# Editing a nanobody against CutA

The target is the divalent-cation tolerance protein CutA: MNEDYIMVLCSAPDSTEAENIAEQILEQKLAACITMQPNVYSFYHWHGEVQKDREVLMMIKTRGQLFDELNQAIKRMHSYETPEIIALPVKDGDRQYLSWIDQVT

The starting nanobody, numbered sequentially like the target, is: QVQLQESGGGLVQAGGSLRLSCAASGSTSRIKFTGWYRQAPGKEREQVAGIYDSDIIVYADSVKGRFTISRDNDTVYLQMNSLKPEDTAVYYCAARLRSEIGGGYENLYWGQGTQVTVSS

Co-folded model of the target and the binder:
């Protein structure tokens, strides 16, 4: 990932798994902050039908250069073999906040 | 499908130790995560410890340094040392199986629970 800062979106099946992942990636300094939104409904195609799941959305703030290692750490813990892990570039942010991301990762 | 059977609960004095066992049967090769949870009267069920198929281990802050989770084949153990009255609860074993995205995930498979009572 070439962006200086990214927000990574990752869906987890419940709060327990989301919290386990969050604690581990923070401990490994792969993320500065994880904000979680519980009670998210994901609608998607599966075998020609629309499925609906209740999940927890994780919004992970980190440095772009950490994406590959972060991705692997999440996959080692996530219940899905191919979990939703998508990086969005941070176009701009408060300078002190972004500097803090560098300091804690 | 998996079935989980807990054992090792009981009555113990504060400061004592207990070892809980969770024996899994069925589709055990698909297990991604096995965890110990507890529920005290009037409280919500909380994760105490867990172990992933990758050997990643997690603990709740309230038990770090006192409890140790381990796995041998299809049995997961929780060694509970320096027990406190606050550890009194029904302890449950639970497992999550691997899933492919798009097929949905399976809910946690739960054991029936084992009572742990720590007297002061």

All structures and binding outcomes described here are computed predictions, not measurements.

## R96P

R96P, in CDR3, is expected to reduce affinity. The original arginine forms a salt bridge with target D14 and rests against P13 and S79, whereas the proline variant cannot be placed reliably. Proline removes the charge and restricts the backbone, and either could matter. The starting design remains the running best.

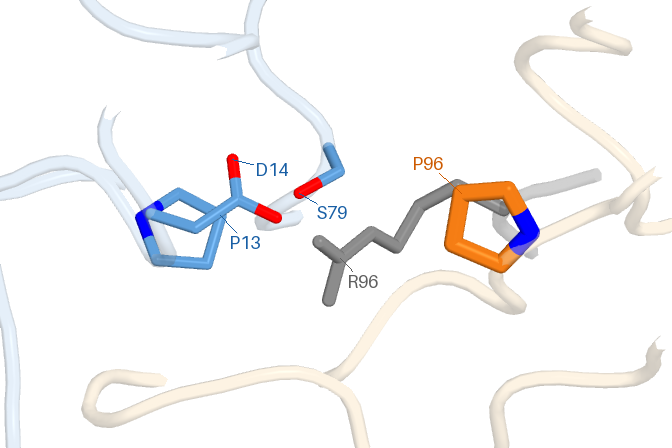
R96P beside target P13, D14 and S79, with the old side chain in gray, the new one in orange and target residues in blue. These views use one predicted model apiece and draw its polar contacts as dashes; the text follows the consensus of the predictions, so the two can differ.

## F33Y/S54R

F33Y/S54R leaves predicted binding about the same. In CDR1, Y33 grazes target T16 as well as N20, which the phenylalanine already brushes. In CDR2, R54 is as marginal to target R76 as the serine. CDR3 gains contacts with target S11, A12 and Y80, while binder R96 loses its packing on S79. Neither edit is kept.

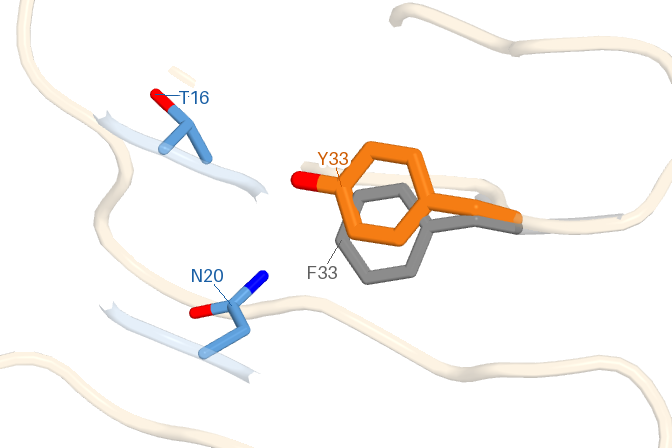
F33Y with target T16 and N20.

## I101L/L108P

The CDR3 pair I101L/L108P is computed to be roughly neutral. L101 packs against target Y80, where isoleucine only skims W46, Y80 and T82, and P108 gives up a faint contact with target D14. Binder Y105 gains packing on target E55, H78 and S79, but binder R96 slips off S79. These exchanges may offset one another, and the running best is unchanged.

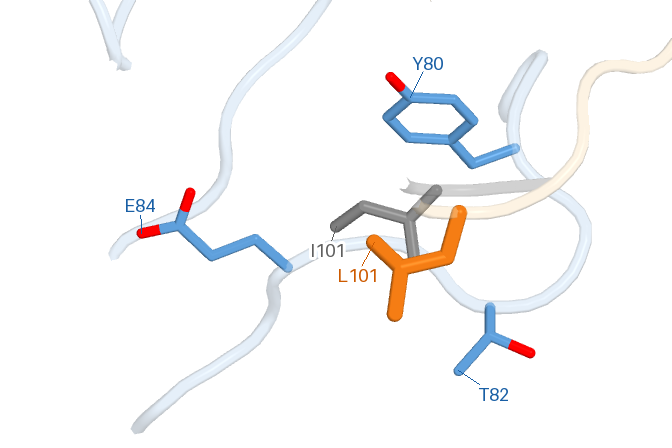
I101L with target Y80, T82 and E84.

## S99Y

S99Y makes the nanobody less likely to bind, by the model. The CDR3 serine pairs its backbone with those of target S79 and E81, and with tyrosine no dependable pose emerges. Backbone hydrogen bonds need a close approach, which a large ring plausibly obstructs. Serine stays.

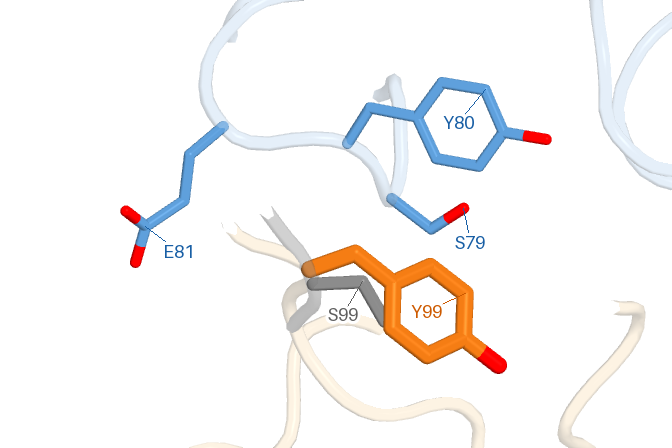
S99Y with target S79, Y80 and E81.

## R96Q/G104T

R96Q/G104T is computed to be unfavorable and is dropped. The complex becomes uncertain, so the new contacts cannot be read. Glutamine cannot reproduce the salt bridge to target D14, and threonine stiffens a CDR3 position that lies lightly against target Y80. The edits are not separated, but both replacements of binder R96 fit a need for its positive charge.

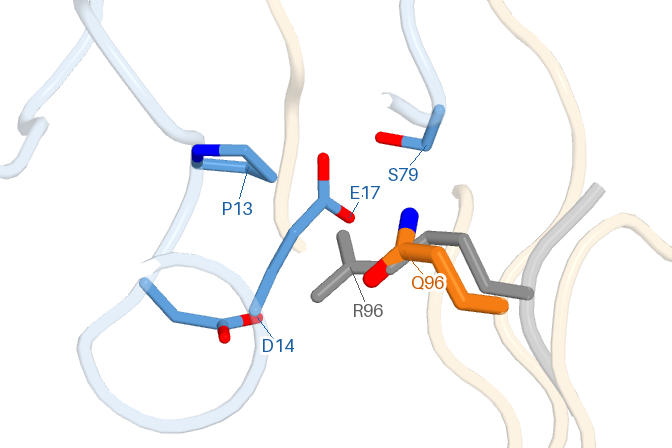
R96Q with target P13, D14, E17 and S79.

## E100R/G103S

Affinity is expected to fall with E100R/G103S. In the running best, these CDR3 residues make only glancing contacts, E100 with target Y80, E81 and T82, and G103 with target Y44. The variant has no trustworthy placement and is set aside. Such light contacts do not explain the loss, though the charge reversal or reduced flexibility could contribute.

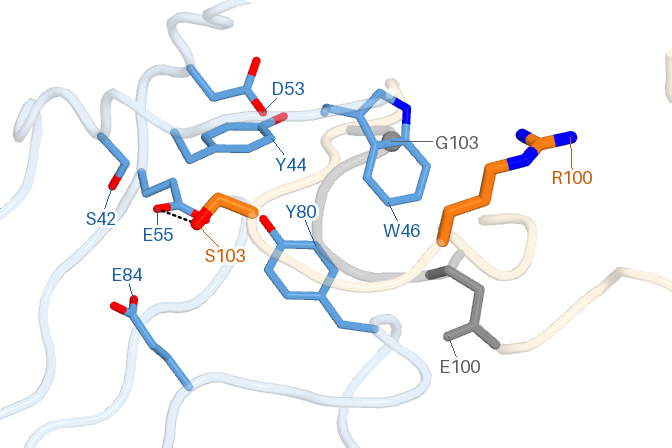
E100R/G103S with target Y44, W46, D53, Y80 and neighboring residues.

## S99V/I101M

S99V/I101M is expected to enhance affinity. V99 keeps the backbone hydrogen bonds to target S79 and E81 and adds packing on Y80. M101 settles against target W46 and T82, which isoleucine only skims. Valine is compact and suits an extended backbone, while flexible methionine can mold itself to an aromatic surface. Either or both may supply the gain, and the pair becomes the running best.

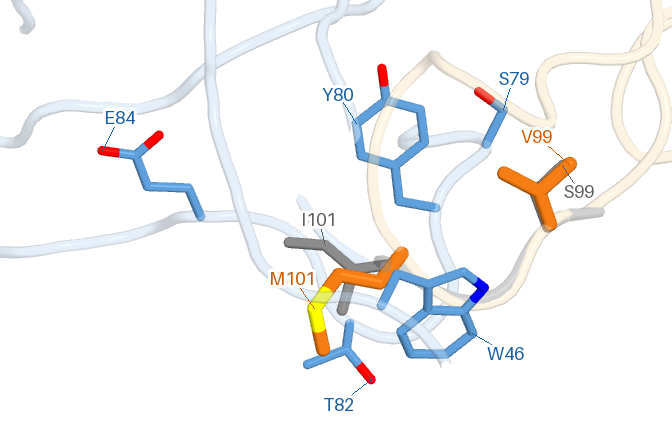
S99V/I101M with target W46, S79, Y80, T82 and E84.

## E100W/Y105W

E100W/Y105W is computed to be strongly unfavorable. In the running best, binder E100 now lies against target W46 and forms backbone hydrogen bonds with E81 and T82, while binder Y105 just reaches W46. With both tryptophans, the model finds no convincing arrangement. The added bulk may crowd the closely paired CDR3, and neither edit is retained.

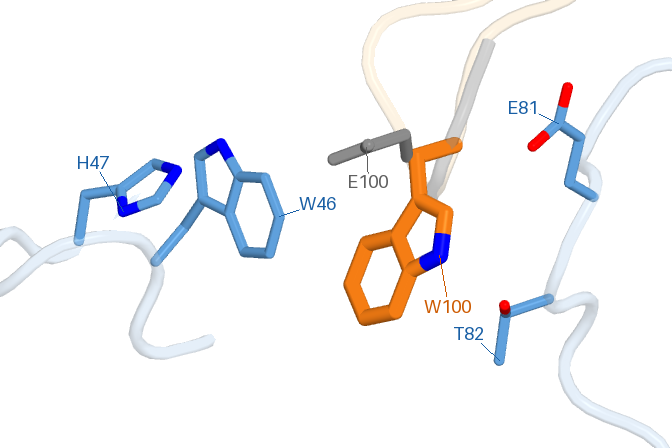
E100W with target W46, H47, E81 and T82.

## I56D/E100L

By the model, I56D/E100L is much less likely to bind. The CDR2 isoleucine packs on target Q24 and M77, a contact poorly suited to a short, charged aspartate. Leucine replaces the glutamate lying against target W46. No reliable pose remains to show which edit does the harm, and the running best stands.

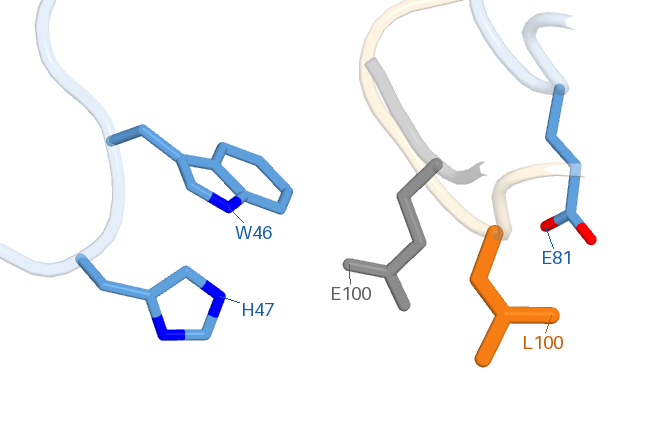
E100L with target W46, H47 and E81, the variant laid onto the earlier design's pose.

## E106D

E106D is computed to be favorable. Neither the CDR3 glutamate nor the shorter aspartate holds a steady contact with the target, but binder E100 gains a hydrogen bond to target H47. The benefit is probably indirect, perhaps through a change in how the loop sits. D106 joins the running best.

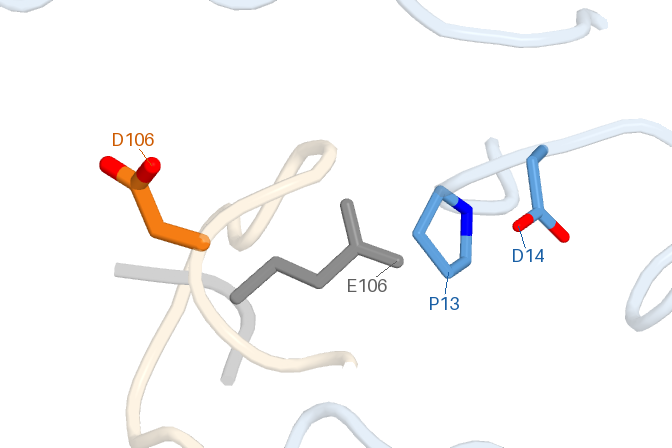
E106D with target P13 and D14.

## Y52N/G104E

Y52N/G104E is expected to reduce affinity sharply. The CDR2 tyrosine hydrogen-bonds to target N20 and packs on M77, and asparagine trades both for a hydrogen bond to the backbone of target R76. E104 loses the glycine's light contacts with target P13, D53 and Y80. Hydrogen bonds from binder E100 to target H47 and from binder N107 to target S79 also disappear. Losing the ring is a plausible cause, as is placing an acid near target D53. The variant is discarded.

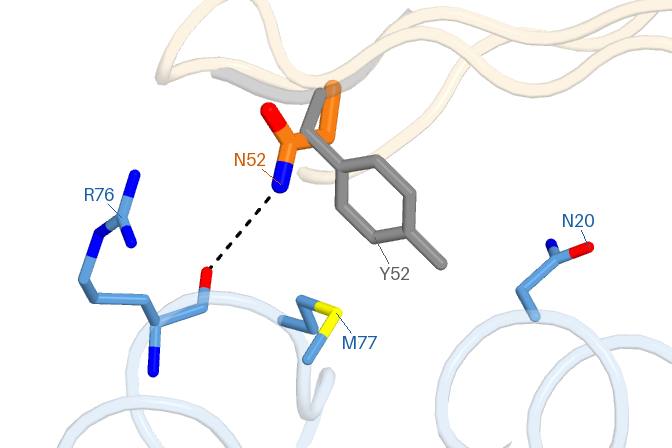
Y52N with target N20, R76 and M77.

## M101E

M101E is computed to be unfavorable. Methionine packs on target Y44 and T82 in the running best, whereas glutamate only brushes Y44, W46 and T82. Neighboring binder E100 also loses its hydrogen bond to target H47 and its backbone pairing with E81. This largely aromatic patch appears to prefer a nonpolar partner, so methionine stays.

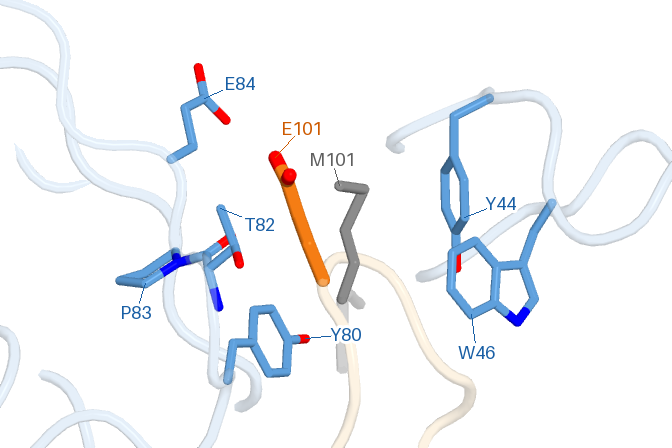
M101E with target Y44, W46, Y80, T82, P83 and E84.

## F33Y/Y105S

With F33Y/Y105S, the nanobody is more likely to bind, by the model. Y33 again grazes target T16 and N20, and S105 has no steady contact where tyrosine faintly meets target R54. These contacts do not account for the gain. The earlier neutral pairing of F33Y with S54R hints at a role for S105, but the background differs and neither edit is isolated. Both are carried forward.

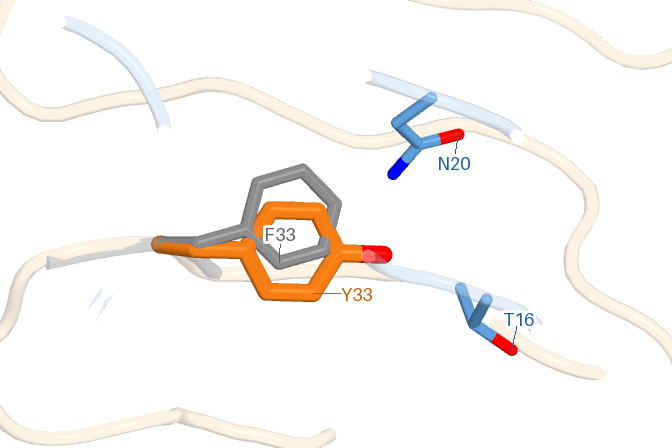
F33Y with target T16 and N20.

## R98Y/G102N

R98Y/G102N is expected to weaken binding. Y98 packs on target E81 and N102 on target Y44, where the original CDR3 residues make only slight contact. Added packing therefore does not ensure a better prediction. The cost may lie in removing a positive charge near target E81 or a flexible glycine from the loop. Binder R98 and G102 remain.

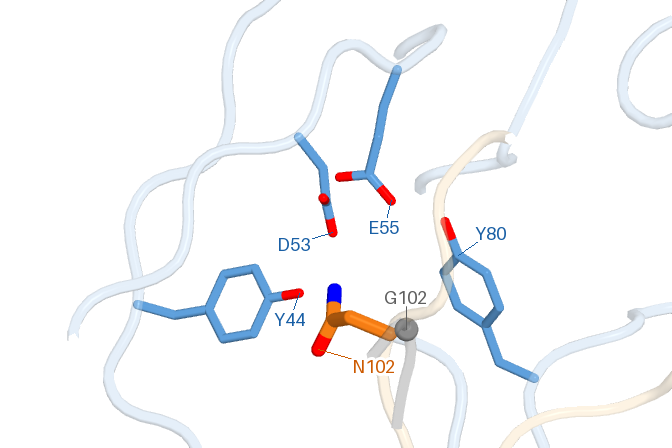
G102N with target Y44, D53, E55 and Y80.

## E100P/G103R

E100P/G103R is computed to be favorable. P100 preserves the packing on target W46 and the backbone contacts with E81 and T82. R103 uses its backbone to hydrogen-bond with target D53, whereas glycine merely skims Y44. Proline may hold CDR3 in its bound shape, and the pair shifts the loop's charge toward positive beside acidic target residues. Their contributions cannot be separated, and both enter the running best.

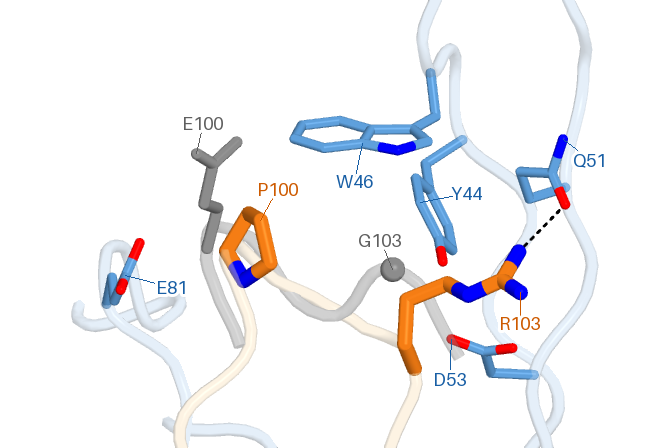
E100P/G103R with target Y44, W46, Q51, D53 and E81.

## L97S/P100R

L97S/P100R is expected to reduce affinity. S97, like leucine, only grazes target S79, and R100 retains proline's contacts with target W46, E81 and T82. The losses occur elsewhere, as binder M101 and G102 release target Y44 and binder N107 loses its hydrogen bond to S79. Removing the proline or the leucine may loosen CDR3. Neither edit is adopted.

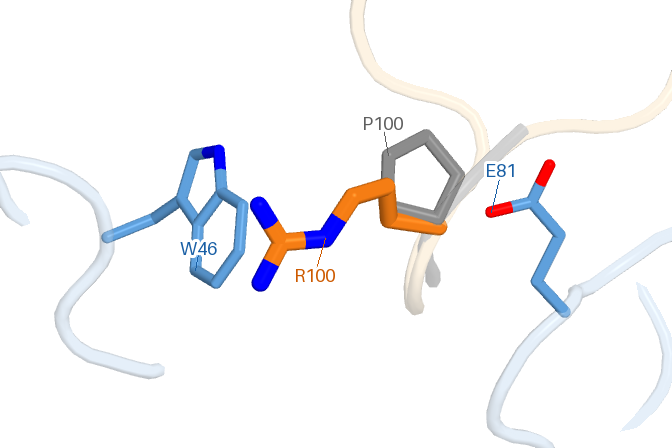
P100R with target W46 and E81.

## What the predictions favor against CutA

The best design overall carries F33Y/S99V/E100P/I101M/G103R/Y105S/E106D. It has a confidently modelled interface and is predicted to bind far better than the starting nanobody.

Its sequence is: QVQLQESGGGLVQAGGSLRLSCAASGSTSRIKYTGWYRQAPGKEREQVAGIYDSDIIVYADSVKGRFTISRDNDTVYLQMNSLKPEDTAVYYCAARLRVPMGRGSDNLYWGQGTQVTVSS

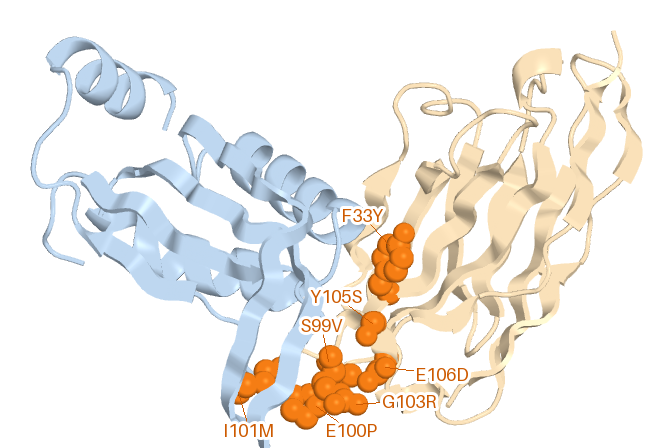
The whole final complex, with the target in pale blue, the binder in pale orange and the side chains that differ from the start as orange spheres.

The predictions favor a CDR3 that pairs its backbone with the target's S79–T82 loop. On the binder, this means a compact residue such as valine at 99, proline at 100 and a flexible, nonpolar methionine at 101 against target Y44, W46 and T82. Binder G102 and R103 add backbone hydrogen bonds to target Y44 and D53, and N107 bonds to S79. Arginine is favored at binder position 96, where it forms salt bridges with target D14 and E17.

Along the target's helices, the predictions support keeping aromatic binder Y52 against N20 and M77, and hydrophobic I56 against Q24 and M77, although each was changed only alongside another edit. Binder Y37, Q47 and V58 cover target T16 and N20, and binder K32 hydrogen-bonds to the backbone of target K75 and R76. These positions were never varied.

The clearest things to avoid in the binder are proline at 96, a bulky ring at 99 and an acid at 101. Paired edits also caution against arginine, leucine or tryptophan at 100, aspartate at 56, asparagine at 52, and replacing R98 or the glycines at 102 and 104. Many of the favored residues came in pairs, so the predictions support them best in combination.